The target is the acyl carrier protein of Pseudoteredinibacter isoporae.

Target sequence: MGLDTVELVMWVEEEFDISLSDDEASVVLTVGDLAELIANKVNEKHGKRWTYIDPLPAVIDVLVKDYGVKREKISTASRIVDDLGLD

Starting nanobody (VHH), numbered sequentially along the chain: QVQLVETGGGLVQPGGSLKLSCAASGSTISSYIMGWYRQAPGKQRELVATMYSRGGTDSEDSVKGRFTISRDNAKNTVYLQMNSLKPEDTAVYYCNALLLRGGLVSYWGQGTQVTVSS

All structures and binding effects here are model predictions, and experiments could show otherwise.

The first variant is T50->P/S59->G/L100->G. In CDR2, T50 and S59 graze target P57 and R71, respectively, while L100 in CDR3 rests against target E15 and F16. With these changes in place, predicted binding is far weaker than for the starting design. No reliable pose emerges. Losing the leucine and altering backbone flexibility could both contribute.

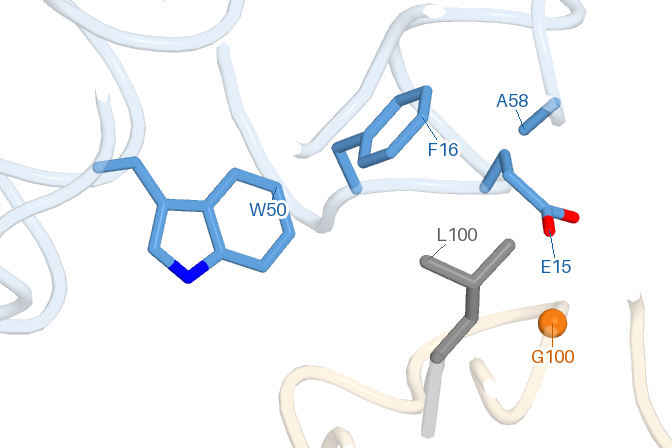
L100->G near target E15, F16, W50 and A58, with the old side chain in gray, the new one in orange and target residues in blue. Each close-up shows one of several predicted models, with close polar atoms joined by dashes; the text goes by what most predictions agree on, which may be fewer bonds.

S31->G removes a CDR1 side chain that has no steady contact with the target. If this change is made, binding is likely to be better, and the variant becomes the best design so far. G31 makes no steady contact either, but framework W108 gains a hydrogen bond to target D54. Any benefit is presumably indirect.

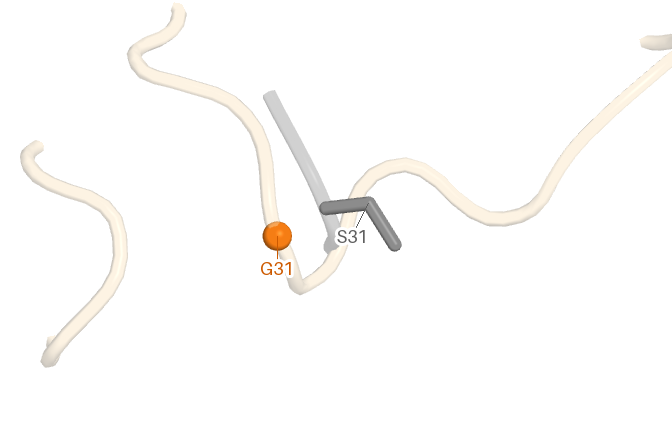
S31->G, with no target residue close enough to be drawn.

N96->R replaces a CDR3 residue that only brushes target D54. Per the model, it probably boosts affinity, and it is carried forward. R96 lies against target D54, forming a salt bridge and a hydrogen bond to its backbone. The pose shifts: binder I33 gains target P57 and D61, while binder L100 leaves target F16. The longer, positive side chain seems to engage an acidic site that asparagine hardly reaches.

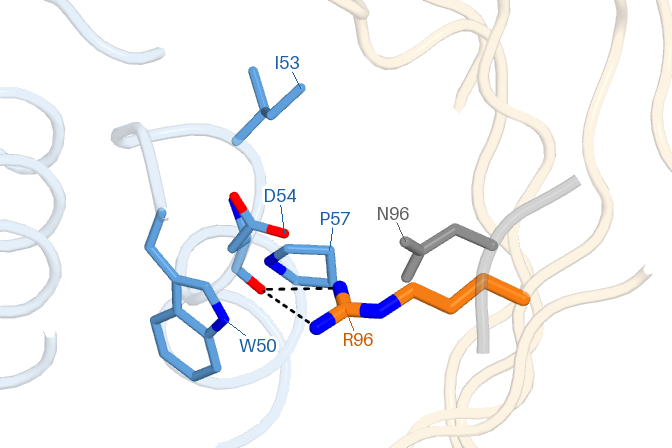
N96->R near target W50, I53, D54 and P57.

Next comes S53->G/D58->V/L99->N. In CDR2, S53 hydrogen-bonds to target D61 through both side chain and backbone, and D58 lies against target R71. L99 in CDR3 skims target E15. With all three in place, modelled binding is far weaker than for the best design so far. The pose is uncertain, but removing the serine hydroxyl and the negative charge beside target R71 are plausible costs.

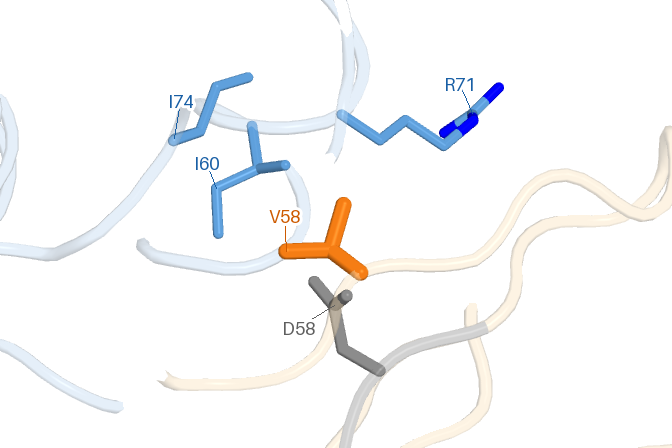
D58->V near target I60, R71 and I74.

R54->Q neutralizes a CDR2 arginine that sits against target K65. If it is made, binding is expected to be better, and the variant becomes the best design so far. Q54 only grazes that lysine, binder R101 is no longer close to it, and binder L98 gains contact with target A58. Less crowding of positive charge may explain the improvement.

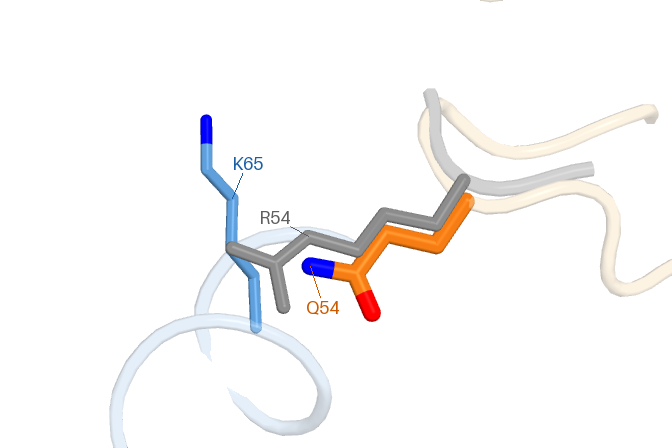
R54->Q beside target K65.

R96->L/L99->D/L100->I alters CDR3, where R96 is bonded to target D54, L99 brushes target E15, and L100 brushes target E15 and D61. Per the model, this combination probably lowers affinity sharply. It yields no trustworthy pose. Leucine cannot replace the arginine's polar bonds, and D99 may repel target E15, but the effects cannot be separated.

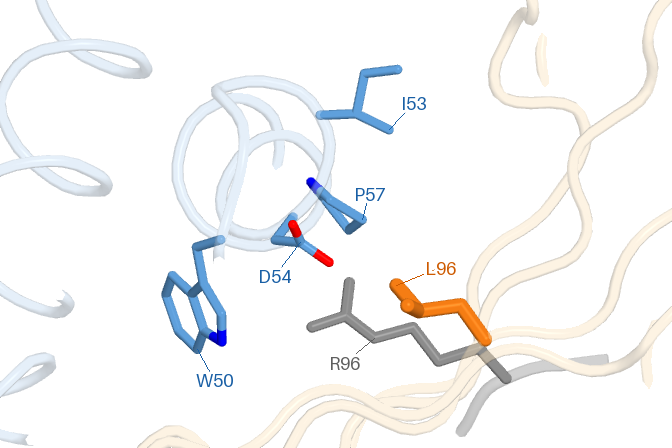
R96->L near target W50, I53, D54 and P57.

Q54->R/L98->Y/L104->M restores the CDR2 arginine and replaces two CDR3 leucines. Q54 lightly contacts target K65, L98 meets target A58, and L104 nestles among target F16, V42, H46, K48 and W50. With these changes in place, predicted binding is stronger than for the best design so far, and all three are carried forward. R54 again lies against target K65. Y98 keeps target A58 and adds a hydrogen bond to target E15, while M104 retains the leucine's partners except K48. Binder L100 settles against target A58 and V62, although binder G102 and G103 lose backbone bonds to target E15. Tyrosine's mix of ring and hydroxyl may suit this partly polar site, but no single change can be credited.

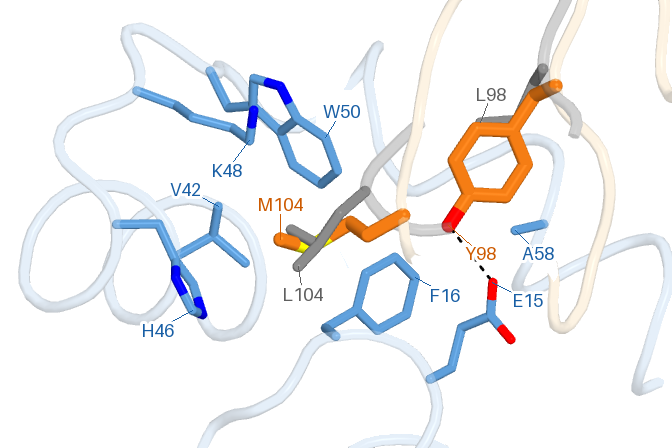
L98->Y and L104->M among target E15, F16, V42, H46, K48, W50 and A58.

Y52->T shortens a CDR2 residue that spans target P57, I60, D61 and R71. If it is made, binding is likely to be poorer. T52 reaches only target D61. Binder T50 gains a hydrogen bond to target R71, but binder T57 loses one, and binder L100 leaves target A58 and V62. Threonine appears too small to cover the surface under the ring.

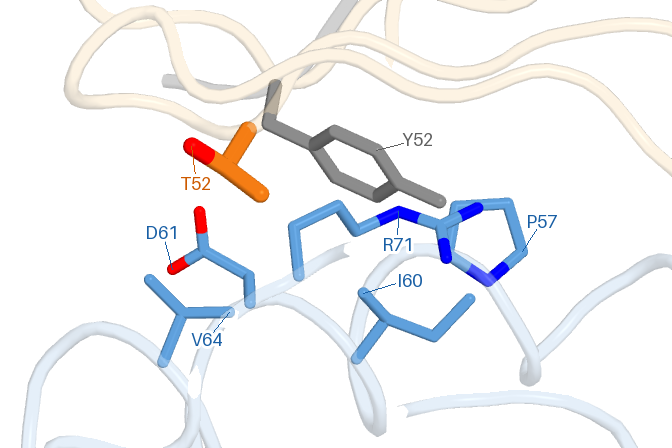
Y52->T near target P57, I60, D61, V64 and R71.

In G56->Y/D58->I/L100->F, the outgoing G56 in CDR2 skims target R71, D58 forms a salt bridge with it, and L100 contacts target A58 and V62. Per the model, these changes probably lower affinity by a wide margin. Y56 hydrogen-bonds to target D61 and meets target V64 and R71, while F100 contacts target W11 and A58. I58 stays beside the arginine without a salt bridge, and binder S53 loses its backbone bond to target D61. The new aromatic contacts apparently fail to offset such losses.

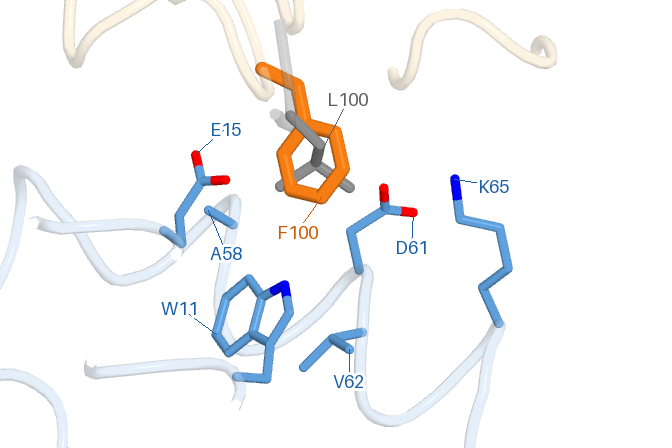
L100->F near target W11, E15, A58, D61, V62 and K65.

R96->N reverts the arginine that now lies against target D54 and hydrogen-bonds to its backbone. With asparagine back in place, computed binding is far weaker than for the best design so far. N96 has no steady target contact, and binder T57 loses its backbone bond to target R71. Together with the earlier forward change, this suggests that arginine's reach and polar bonding matter here.

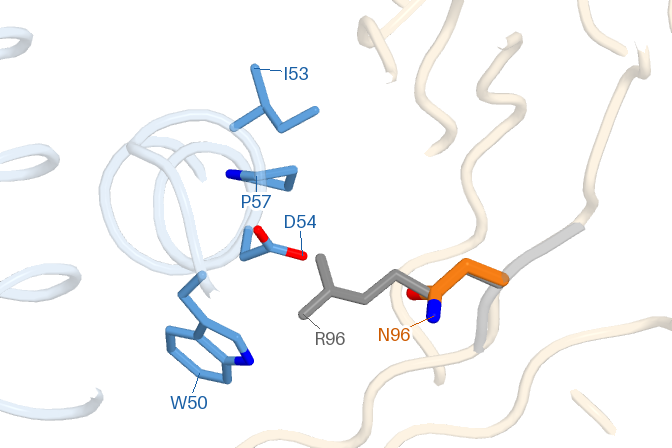
R96->N near target W50, I53, D54 and P57.

S53->D/D58->V/R101->G changes three polar residues. S53 hydrogen-bonds to target D61, D58 pairs with target R71, and R101 in CDR3 has a salt bridge to target E14 and a backbone bond to target E15. If these changes are made, binding is likely to be much poorer. No dependable pose is found. Removing both charge pairs while placing an aspartate next to target D61 probably spoils the electrostatic match.

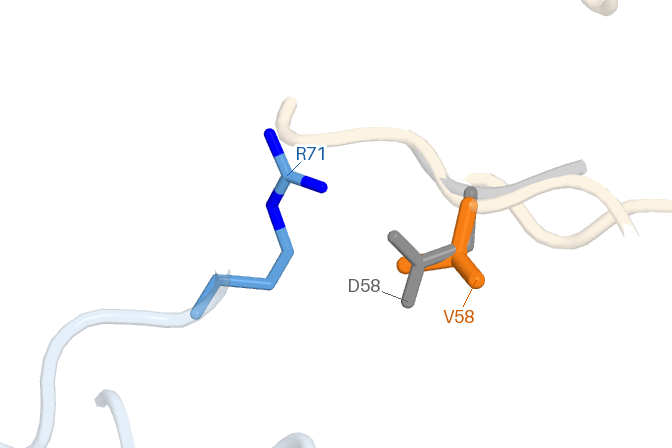
D58->V beside target R71, with the variant laid onto the earlier design's pose.

I33->V/Y52->Q/D58->E spans CDR1 and CDR2. I33 covers target P57, A58 and D61, Y52 covers target P57, I60, D61 and R71, and D58 pairs with that arginine. Per the model, the combination probably reduces affinity greatly. V33 loses target A58, and Q52 contacts only target D61 and V64. E58 still meets target R71, but the salt bridge passes to framework E60. Thinner packing around target P57 is one possible cause.

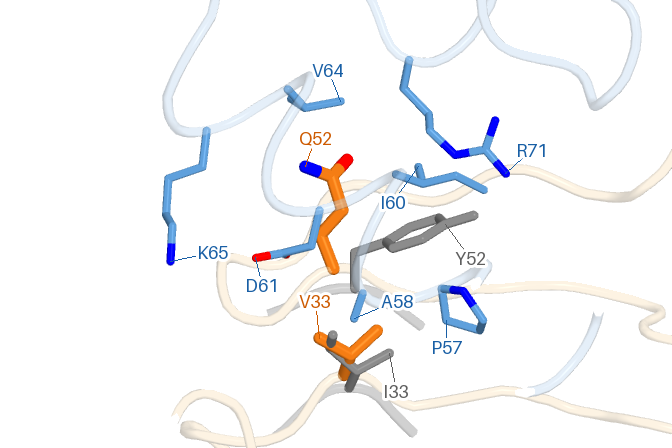
Y52->Q and I33->V near target P57, A58, I60, D61, V64, K65 and R71.

I33->S puts a small polar residue in place of the isoleucine over target P57, A58 and D61. With it in place, predicted binding is far weaker than for the best design so far. S33 makes no steady contact and the pose shifts. Binder Y52 loses target I60 and R71, although binder R54 gains a salt bridge to target D61. The isoleucine's nonpolar shape probably helps seat the neighboring loop.

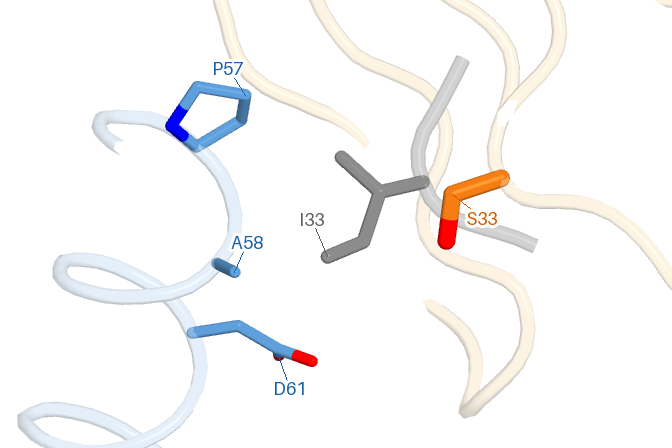
I33->S near target P57, A58 and D61.

L100->Y replaces the leucine that rests on target A58 and V62. If it is made, binding is expected to be much poorer. Y100 brushes target W11, E15, A58, D61, V62 and K65 without settling against any of them. Binder S53 and T57 lose their backbone bonds to target D61 and R71, respectively. The ring may be too bulky for this site.

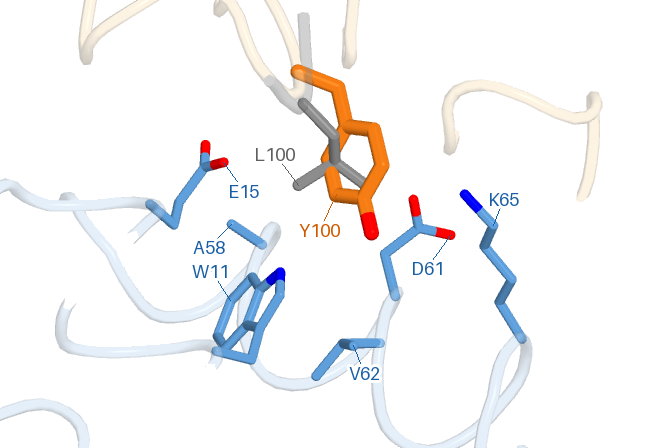
L100->Y near target W11, E15, A58, D61, V62 and K65.

L100->V shortens the same leucine over target A58 and V62. Per the model, it probably leaves affinity about the same, and leucine is retained. V100 contacts target W11 instead, and framework R45 gains a salt bridge to target D54. The site seems to tolerate a smaller aliphatic residue that finds another nonpolar partner.

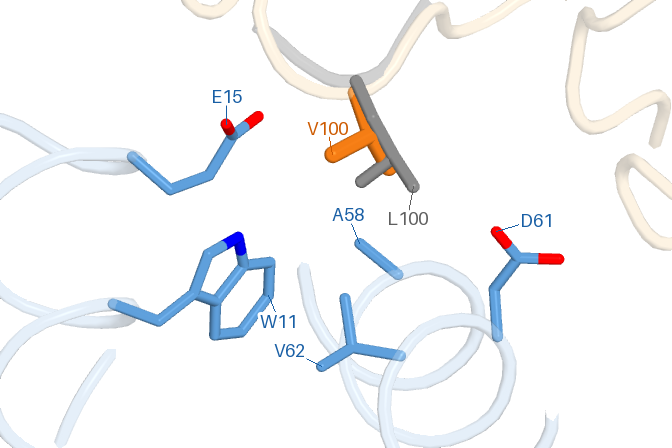
L100->V near target W11, E15, A58, D61 and V62.

I33->F enlarges the residue lying on target P57, A58 and D61. With phenylalanine in place, modelled binding is far weaker than for the best design so far. There is no reliable pose from which to read contacts. Since serine also fares badly, the position probably needs a close fit in both size and shape.

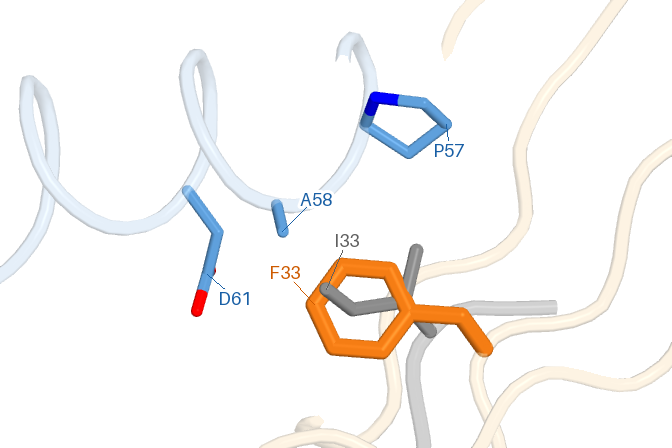
I33->F near target P57, A58 and D61.

The overall best design carries S31->G/N96->R/L98->Y/L104->M, with position 54 back at its original arginine. It is predicted to bind far better than the starting design, and its interface is modelled with confidence.

Final sequence: QVQLVETGGGLVQPGGSLKLSCAASGSTISGYIMGWYRQAPGKQRELVATMYSRGGTDSEDSVKGRFTISRDNAKNTVYLQMNSLKPEDTAVYYCRAYLLRGGMVSYWGQGTQVTVSS

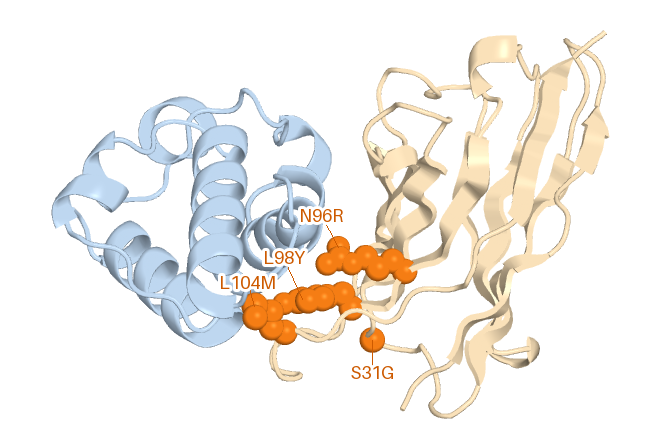
The whole final complex, with the target in pale blue, the binder in pale orange and the side chains that differ from the start as orange spheres.

The predictions favor close packing on the target surface from P57 to V62, with isoleucine at binder position 33, a broad aromatic ring at 52 and a modest aliphatic residue, leucine or valine, at 100. Binder M104 occupies the patch formed by target F16, V42, H46 and W50, while framework Y37, R45 and L47 surround target I53.

Among polar contacts, the clearest preference is for arginine at binder position 96, facing target D54. The favored design also pairs binder D58 with target R71, R101 with target E14, S53 with target D61 and Y98 with target E15, though none of these is tested alone. Glycine is favored at binder position 31 for reasons the contacts leave unclear. At 54, glutamine helps on its own, yet arginine is compatible with the best design.

The predictions argue against serine or phenylalanine at binder position 33, shrinking Y52, tyrosine at 100, giving up R96, and combinations that strip charged partners from the interface.